# Reading an antibody interface with a methyltransferase DNA-binding domain

The target is an Actinomycetota protein containing a methylated-DNA-[protein]-cysteine S-methyltransferase DNA-binding domain. The binder is an antibody Fv, made of heavy-chain and light-chain variable domains.

Target sequence: MTLTGSRLSAERSNVSDRSGLTSFEVDVAAVLDQLREGEVVTYGEVAAEAGHPGAARAVGSLLSRLPDAGFCWWRVVTATGRLAPDCEQEQAERLRAEGVEVVDGRVRGLSRYA

Starting design: VH: QVQLQESGPGLVAPSQSLSITCTVSGFSLTDYDVNWVRQPPGKGLEWLGMIEEDGDTYYNSALKSRLSISKDNSKSQVFLKMNSLHTDDTARYYCARETFGRFLYWGQGTTVTVSS VL: DIVLTQSPASLSASVGETVTITCRASGNLYGLVAWYQQKQGKSPQLLVYYASFLADGVPSRFSGSGSGTQYSLKINSLQPDDFGSYYCQHAFTTTTFGGGTKLEIK

Structure prediction before any mutation:
């Protein structure tokens, strides 16, 4: 199997259905696919790395819409470490299983304050 | 229950400044972004700007030179200031809580009339 | 800056009819579109987000669709309570609203 073109293919093993993604969604997926277990980033960092600095809220919107698309959404938090609304318990469980400290709905130890 | 309530001056003269306070309850300003939106009488909605949970601000580019948004997390208050008022600034002013681009919770709005 | 153009600006329709309101953008919105209903004298209320997802409690006779630069809100089987104004909205780095569509019930 050959990966071709400028977008991620839904034919890659270990990814959920990603057919029909917008170019923004493809760019975000590429950033998230680089994250490893225990790594945590902010919505703003994802947006900037995806080529859309300042689009943190759009990244959040995407992740809340496509939870079944195989994104590692639980590794993304706000600039202050706050967990996603309505998903705090599941997100905390996943992060703790990866060795990330979570207290009172916040990831602790975010070392990148900018 | 989430609530937002705007409080403003009602009547303001042209060339003066407008100050409006949004008082929130049922959530913390350290957890949610708040947006300002206005609506002139009989006209549509116009986004003015926002303040993020971490304090960063973004503004409507056409109005940016006249706007300032700030907040006091401990008082649960968000502030809108607009300078150099013109009669076209007459509108109902709303604050709204945002979740990822969705404005689910709005205040009732406060009317500001700019008139000599 | 993205500009959202709604059409029609106003429209009259009868109870039971189906209406469609469109929102056209000056650039790609990536599906990041919300729709709001505003009744006379009230604050806006969220109907649809991310182009096609219904907000909680919104009747299924409302539906959103679209991609790229063109999006639509459809109201099936129009009810008397549906009259008012409708706004599309896009939020990316900043936020913008469409000019609105006023829906009057005959």
């Amino acid at each position: 199997m050959t990966l071709t073109g400028s977008r991620l293919s839904a034919e890659r093993s270990n990814v959920s259905d990603r057919s029909g993604l917008t170019s923004f969604e493809v760019d975000v997926a590429a950033v998230l696919d680089q994250l490893r277990e225990g790594e945590v980033v902010t919505y703003g960092e994802v947006a900037a790395e995806a080529g859309h600095p300042g689009a943190a809220r759009a990244v959040g919107s995407l992740l809340s819409r496509l939870p079944d698309a195989g994104f590692c959404w639980w590794r993304v938090v706000t600039a202050t470490g706050r967990l996603a609304p309505d998903c705090e318990q599941e997100q905390a469980e996943r992060l703790r299983a990866e060795g990330v400290e979570v207290v009172d709905g916040r990831v602790r130890g975010l070392s990148r304050y900018a | 229950q989430v609530q937002l309530q705007e409080s403003g001056p009602g009547l303001v003269a042209p060339s003066q400044s407008l100050s409006i306070t949004c008082t929130v309850s049922g959530f913390s300003l350290t957890d949610y972004d708040v947006n300002w939106v206005r609506q002139p009488p009989g006209k549509g909605l116009e986004w003015l700007g926002m303040i993020e949970e971490d304090g960063d601000t973004y503004y409507n580019s056409a109005l940016k030179s006249r706007l300032s948004i700030s907040k006091d997390n401990s008082k649960s208050q968000v502030f809108l200031k607009m300078n150099s008022l013109h009669t076209d600034d007459t509108a109902r002013y709303y604050c709204a809580r945002e979740t990822f681009g969705r404005f689910l919770y709005w205040g009732q709005g406060t009317t500001v009339t700019v008139s000599s | 800056d993205i500009v959202l153009t709604q059409s029609p600006a106003s429209l009259s329709a009868s109870v039971g009819e189906t209406v469609t309101i469109t929102c056209r953008a000056s650039g790609n919105l990536y599906g990041l579109v919300a729709w709001y209903q505003q009744k006379q004298g009230k604050s806006p209320q969220l109907l649809v987000y991310y182009a096609s997802f219904l907000a909680d409690g919104v009747p299924s006779r409302f539906s959103g669709s679209g991609s790229g630069t063109q999006y639509s809100l459809k109201i099936n089987s129009l009810q008397p309570d549906d009259f008012g104004s409708y706004y599309c909205q896009h939020a990316f780095t900043t936020t913008t609203f469409g000019g609105g569509t006023k829906l009057e019930i005959k």

Numbering runs sequentially along each chain rather than following an antibody scheme. The site on the target spans helical residues S23 to E25, Y43, and much of A56 to R65. Loops add T22, H52 to A55, T78 to T80, R82, P85 and R106.

All structures here are computed, and every verdict on binding is a prediction from a modelled interface rather than a measurement. Each step makes its swaps on the best design so far and is compared with it. Swaps carry forward only if they come out ahead.

## The light-chain loops over the target helices

Step 1. The prediction for light-chain F53M+T94Y is an unfavorable effect on binding. F53 lies against target R65, whereas methionine finds no lasting contact, and position 94 only grazes target R57 with either side chain. Light-chain Y50 also loses its hydrogen bond to target E25, although a few new contacts form elsewhere. A flat ring may support the arginine better than a flexible chain does, but the two swaps cannot be judged separately.

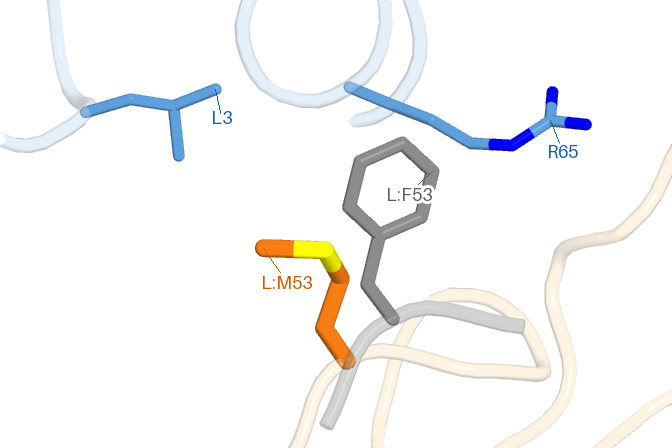
Light-chain F53M with target L3 and R65, showing the old side chain in gray, the new one in orange and target residues in blue. Dashes in these pictures mark polar contacts in a single prediction; the text follows the consensus of the predictions, so the two can differ.

Step 2. Within the binder, light-chain L32F+F92V decreases predicted affinity. F32 keeps leucine's contacts with target F24 and A58 and adds S61. In CDR-L3, however, F92 spans target F24, H52, A55 and A58, and valine reaches only A55. Neighboring light-chain T93 also lets go of target G54 and A55. Reduced coverage of this largely nonpolar patch probably outweighs the gains.

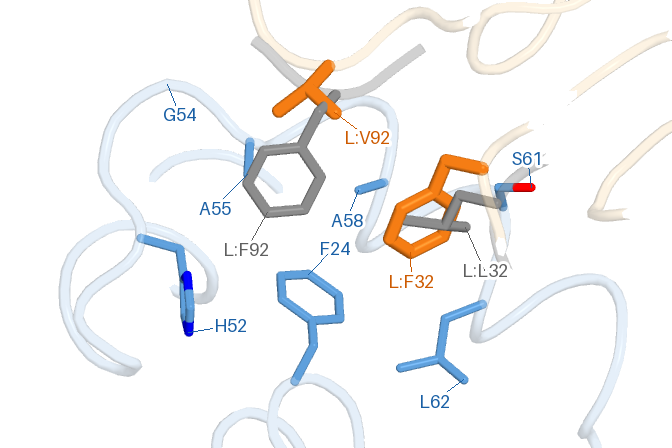
Light-chain L32F+F92V with target F24, H52, A55, A58 and S61.

## The heavy-chain loops around target R57

Step 3. Where heavy-chain T99H+F100S is made, modelled affinity falls sharply, and the complex has no reliable arrangement. In the starting design, T99 just brushes target P85, while F100 extends from CDR-H3 onto target Y43, G60, S61 and P85. Serine is probably too small to cover that surface, though the histidine may contribute to the loss.

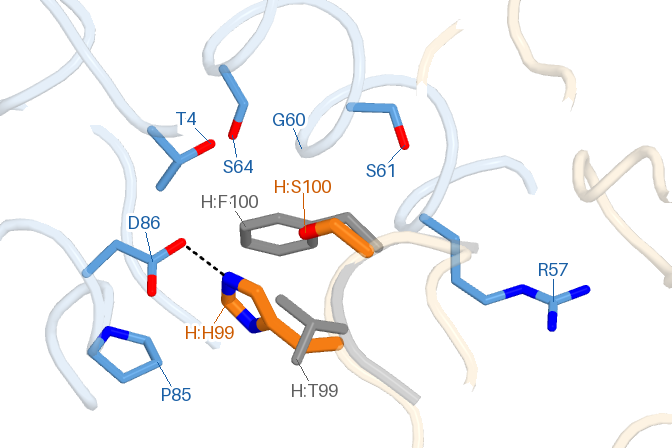
Heavy-chain T99H+F100S with target R57, G60, S61 and P85.

Step 4. The predicted effect of heavy-chain N35R is that binding gets much weaker. N35, in CDR-H1, sits at the limit of contact with target R57. The variant cannot be placed with confidence, so its contacts offer no explanation. A long, positive side chain could crowd and repel R57, which forms a salt bridge with heavy-chain E98.

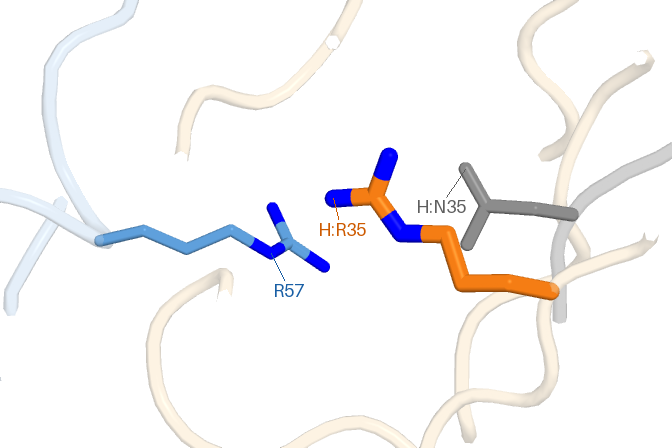
Heavy-chain N35R with target R57.

Step 5. Once heavy-chain F100W+light-chain T93V is in the sequence, affinity is expected to be higher. Tryptophan keeps the contacts with target Y43, G60 and S61 and trades P85 for R57. Its broad ring suits both an arginine and the exposed backbone at a glycine. V93 still rests on target G54 and A55, and its backbone now makes a hydrogen bond to R57. Either swap could be responsible, and both join the best design so far.

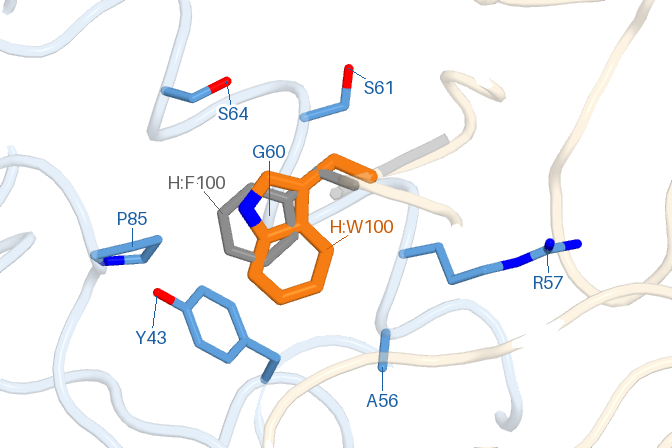
Heavy-chain F100W with target Y43, R57, G60, S61 and P85.

## The edges of the site

Step 6. Light-chain Y50H is worth a look, because it severely impairs predicted binding. This CDR-L2 tyrosine hydrogen-bonds to target E25 and lies against S61, L62 and R65. Histidine keeps S61 and R65 and hydrogen-bonds to the serine, but loses E25 and L62. The contacts leave open whether the cost comes from removing tyrosine or from placing histidine here.

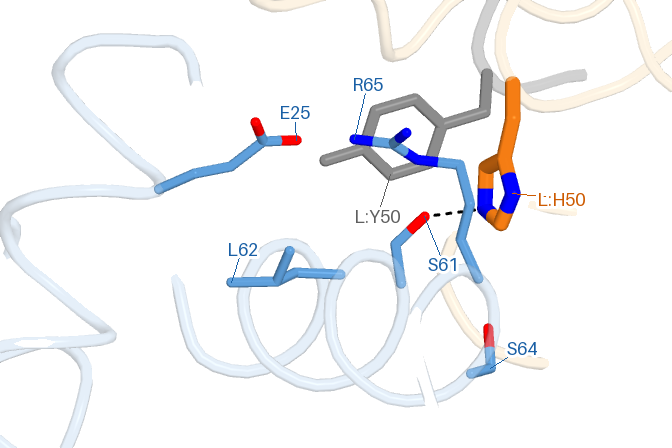
Light-chain Y50H with target E25, S61, L62 and R65.

Step 7. The prediction for heavy-chain E53W is strongly unfavorable. In CDR-H2, E53 both touches and hydrogen-bonds to target T80. Tryptophan covers target A79 and T80 without that bond, and heavy-chain D54 loses its own contact with A79. This loop of the target seems to prefer a hydrogen-bond acceptor to added bulk.

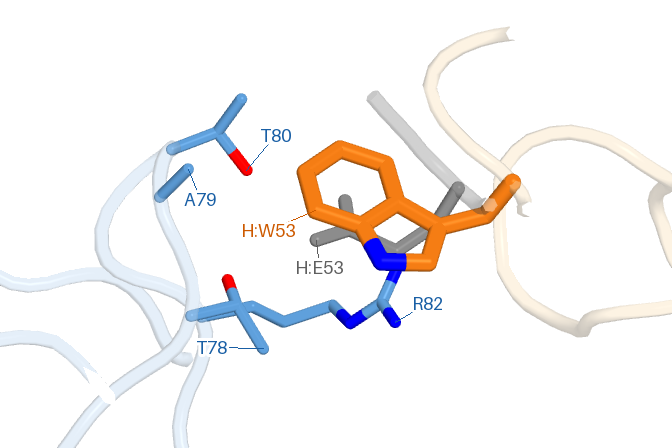
Heavy-chain E53W with target A79, T80 and R82.

Step 8. Heavy-chain D54Y+light-chain Y30R greatly decreases the binder's computed affinity. Y54 retains target A79 and also reaches R112. At the other end of the site, the CDR-L1 residue Y30 touches target T22 and F24, and arginine holds only F24. Together the swaps remove a negative charge and add a positive one, which may suit this arginine-rich site poorly.

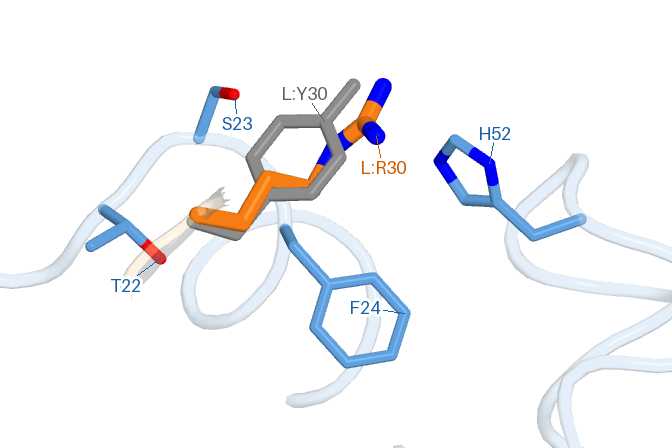
Light-chain Y30R with target T22, F24 and H52.

Step 9. With heavy-chain D54I+G101N, predicted affinity slips. Isoleucine touches target A79 just as aspartate does, and position 101 exchanges a marginal contact with target R57 for one with S61. The clearer change is indirect: the backbones of light-chain F92 and T94 lose their hydrogen bonds to R57. Replacing a flexible glycine might disturb the loops around that arginine, though the lost aspartate could also matter.

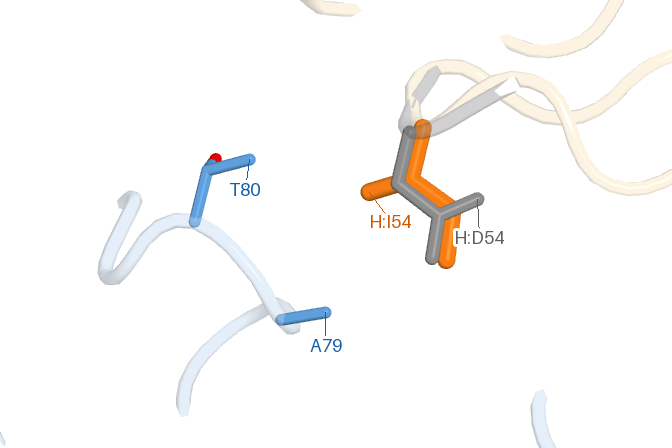
Heavy-chain D54I with target A79 and T80.

## The helix face from target A58 to R65

Step 10. Light-chain F92A is expected to make binding much weaker. F92 covers target F24, H52, A55 and A58 while its backbone bonds to R57. With alanine, no dependable model of the complex emerges. Because this swap stands alone, it is good evidence that the large side chain helps anchor the binder.

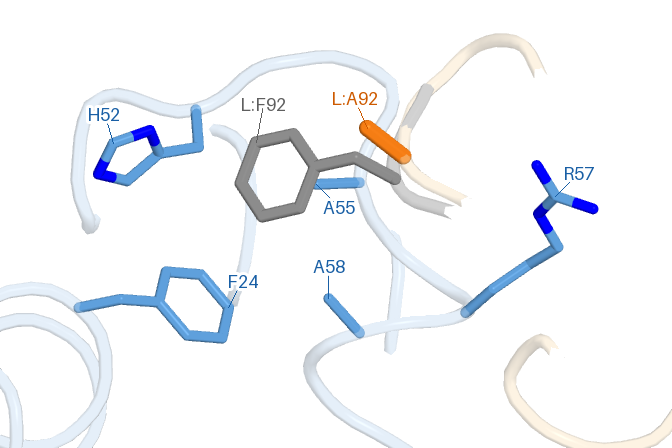
Light-chain F92A, laid onto the earlier design's pose, with target F24, H52, A55, R57 and A58.

Step 11. With light-chain L32E in the sequence, affinity is predicted to be higher. At this point the CDR-L1 leucine touches only target A58. Glutamate keeps that contact and adds a hydrogen bond to target S61, although it comes close to the like charge of target E25. Heavy-chain T30 and E53 also gain hydrogen bonds, to target R106 and the A79 backbone respectively. These polar gains appear to outweigh the repulsion and a little lost packing, and E32 carries forward.

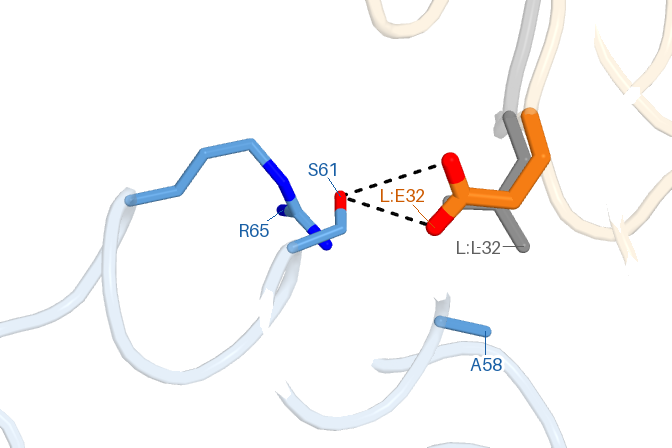
Light-chain L32E with target A58, S61 and R65.

Step 12. Heavy-chain W100F+light-chain E32S deserves a look, as it markedly impairs modelled binding. Phenylalanine returns to target P85 and gives up R57. Serine, shorter than glutamate, loses target A58 and the hydrogen bond to S61. Light-chain Y50 also loses its bond to target E25. Both swaps undo contacts from earlier gains, so the cost cannot be assigned to just one.

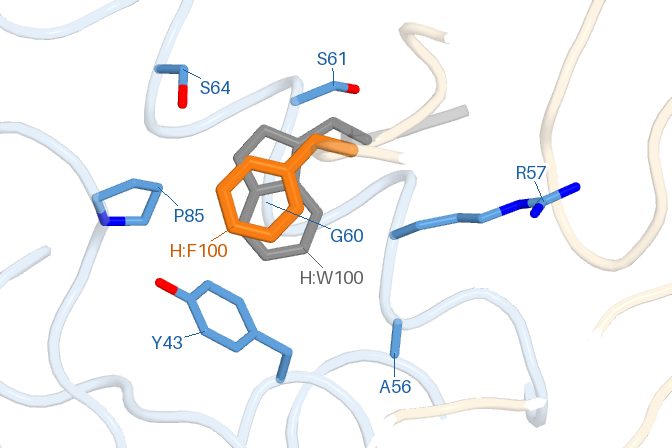
Heavy-chain W100F with target Y43, R57, G60, S61 and P85.

Step 13. The prediction for light-chain Y50G+T95V is favorable. Glycine gives up the hydrogen bond to target E25 and nearly all contact with R65, while valine loses threonine's hydrogen bond to target R57. The gains come from other residues. Light-chain E32 forms a salt bridge with R65, light-chain Y49 settles against the same arginine, and heavy-chain R102 hydrogen-bonds to target S64.

Removing the ring plausibly makes room for these partners, which histidine in step 6, before E32 was present, would not have done. Neither swap is tested alone, and both enter the best design so far.

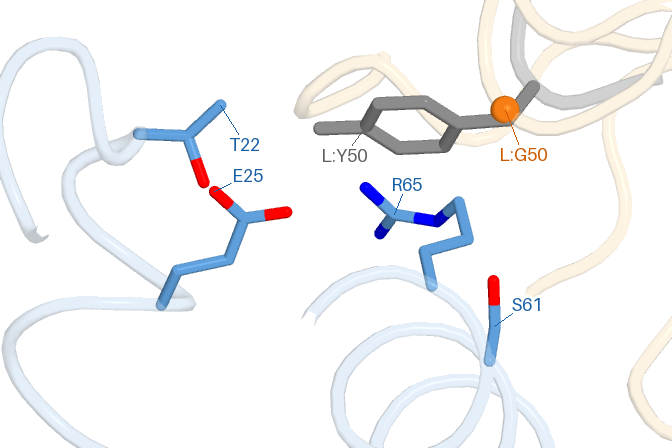
Light-chain Y50G with target T22, E25, S61 and R65.

## Target R57 and the patch around F24

Step 14. Light-chain V95W decreases the binder's predicted affinity. Valine scarcely reaches target R57, while tryptophan presses against it, and heavy-chain D33 and E52 gain salt bridges to it. Yet heavy-chain E53 and D54 lose their packing on target T80 and A79, and light-chain Y30 leaves target T22. Bulk at the center may shift the binder at the expense of both edges.

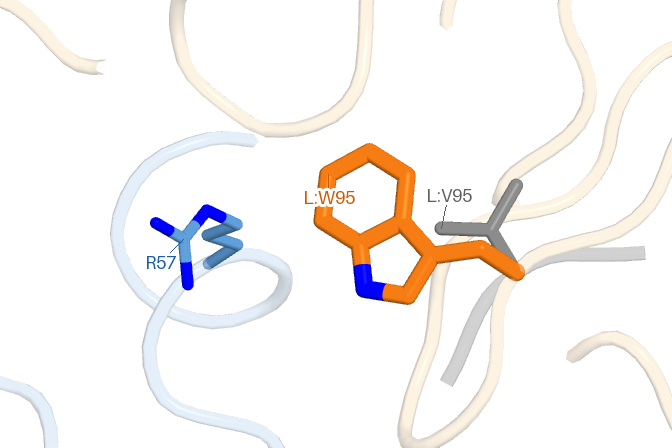
Light-chain V95W with target R57.

Step 15. Where heavy-chain W100Y+light-chain F92E is made, computed affinity drops steeply. Tyrosine adds a hydrogen bond to target Y43 and a contact with S64, but loses R57. E92 keeps the backbone bond to R57 and none of the ring's packing. Given step 10, the uncovered patch around target F24 is a likely cause, and the tyrosine's own effect remains unknown.

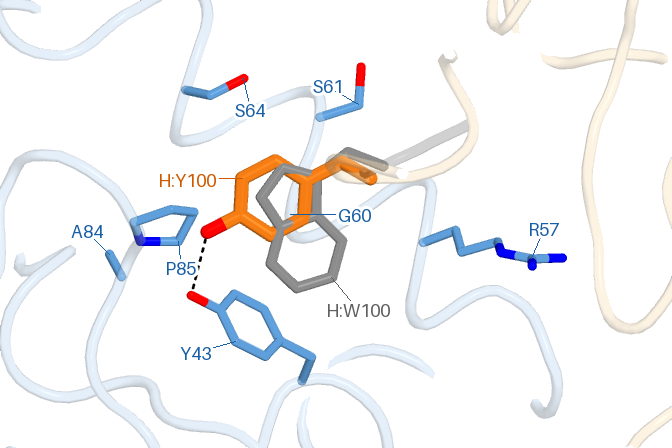
Heavy-chain W100Y with target Y43, R57, G60, S61 and S64.

Step 16. The effect of heavy-chain D31P+light-chain F92L is that predicted binding gets much weaker. In CDR-H1, D31 forms salt bridges with target R82 and R106, whereas uncharged proline only touches P85. Leucine keeps target A55 and the backbone bond to R57 but misses F24, H52 and A58. Heavy-chain E53 picks up a salt bridge with R82, apparently too little to offset these losses.

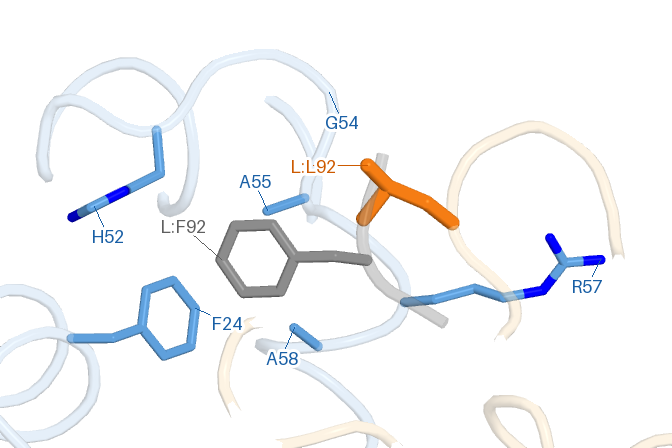
Light-chain F92L with target F24, H52, A55, R57 and A58.

Step 17. Once light-chain Y30H+V93W is in place, affinity is expected to be far lower. Y30 by now touches target T22, F24 and H52. Histidine gains a hydrogen bond to T22 but loses H52, as does light-chain F92. W93 makes the same contacts as valine despite its size, and heavy-chain E98 stops packing against target R57. These modest changes only partly explain so large a drop.

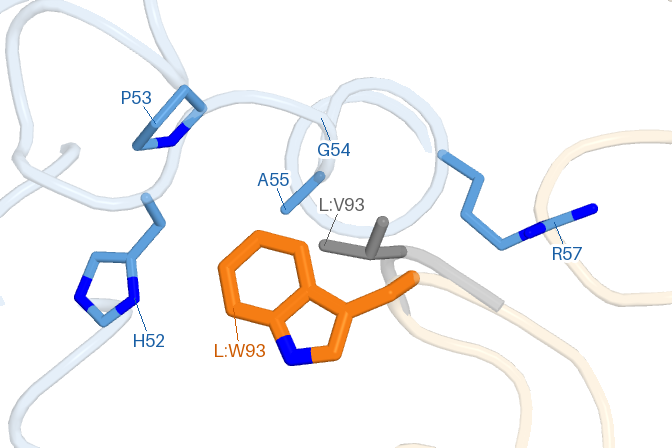
Light-chain V93W with target H52, G54, A55 and R57.

Step 18. Light-chain Y30R+F92E is worth examining, because it greatly impairs predicted binding. Arginine keeps target F24 and hydrogen-bonds to H52 but loses T22, while glutamate again retains only the backbone bond to target R57. Far away, heavy-chain E53 and D54 release target T80 and A79. Two charged side chains appear to be poor substitutes for the aromatic pair around target F24.

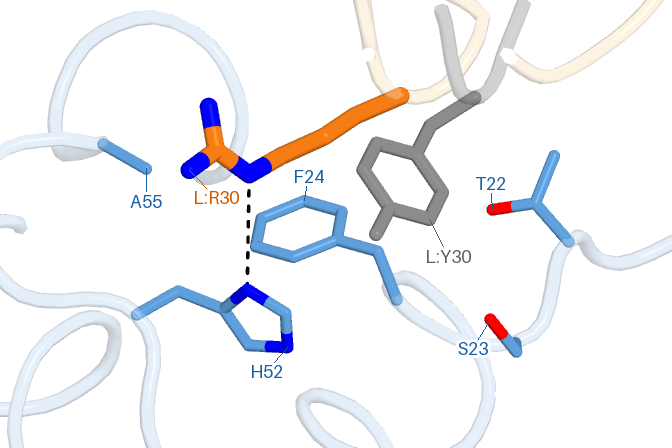
Light-chain Y30R with target T22, F24, H52 and A55.

## The interface as a whole

The best design overall comes from step 13 and carries heavy-chain F100W with light-chain L32E+Y50G+T93V+T95V. It is predicted to bind far better than the start, and its interface is modelled with confidence.

Final design: VH: QVQLQESGPGLVAPSQSLSITCTVSGFSLTDYDVNWVRQPPGKGLEWLGMIEEDGDTYYNSALKSRLSISKDNSKSQVFLKMNSLHTDDTARYYCARETWGRFLYWGQGTTVTVSS VL: DIVLTQSPASLSASVGETVTITCRASGNLYGEVAWYQQKQGKSPQLLVYGASFLADGVPSRFSGSGSGTQYSLKINSLQPDDFGSYYCQHAFVTVTFGGGTKLEIK

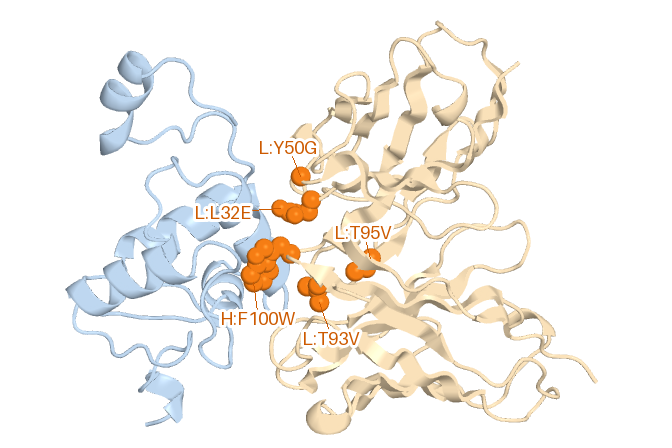
The whole final complex, with the target in pale blue, the binder in pale orange and side chains that differ from the start as orange spheres.

The predictions favor aromatic cover on two patches of this target. Light-chain F92, supported by Y30, covers the area around target F24, H52, A55 and A58, and every variant that replaces either residue fares worse. Heavy-chain W100 covers target Y43, R57, G60 and S61. Target R57 also takes a salt bridge from heavy-chain E98 and hydrogen bonds from the light-chain backbone at 92 and 93.

Around those patches, the models favor acidic partners: light-chain E32 for target S61 and R65, heavy-chain E53 for target T80, and heavy-chain D31 for target R82 and R106. They also favor keeping light-chain Y49 and F53 against R65, with room left at light-chain 50 and compact valines at 93 and 95. Of these choices, only F92, E32 and E53 have direct support from single swaps, along with V95 over tryptophan.

The predictions argue against shrinking or charging the aromatic anchors, placing arginine at heavy-chain 35 or histidine at light-chain 50, and adding tryptophan at heavy-chain 53 or light-chain 95, where new local contacts come with the loss of existing ones.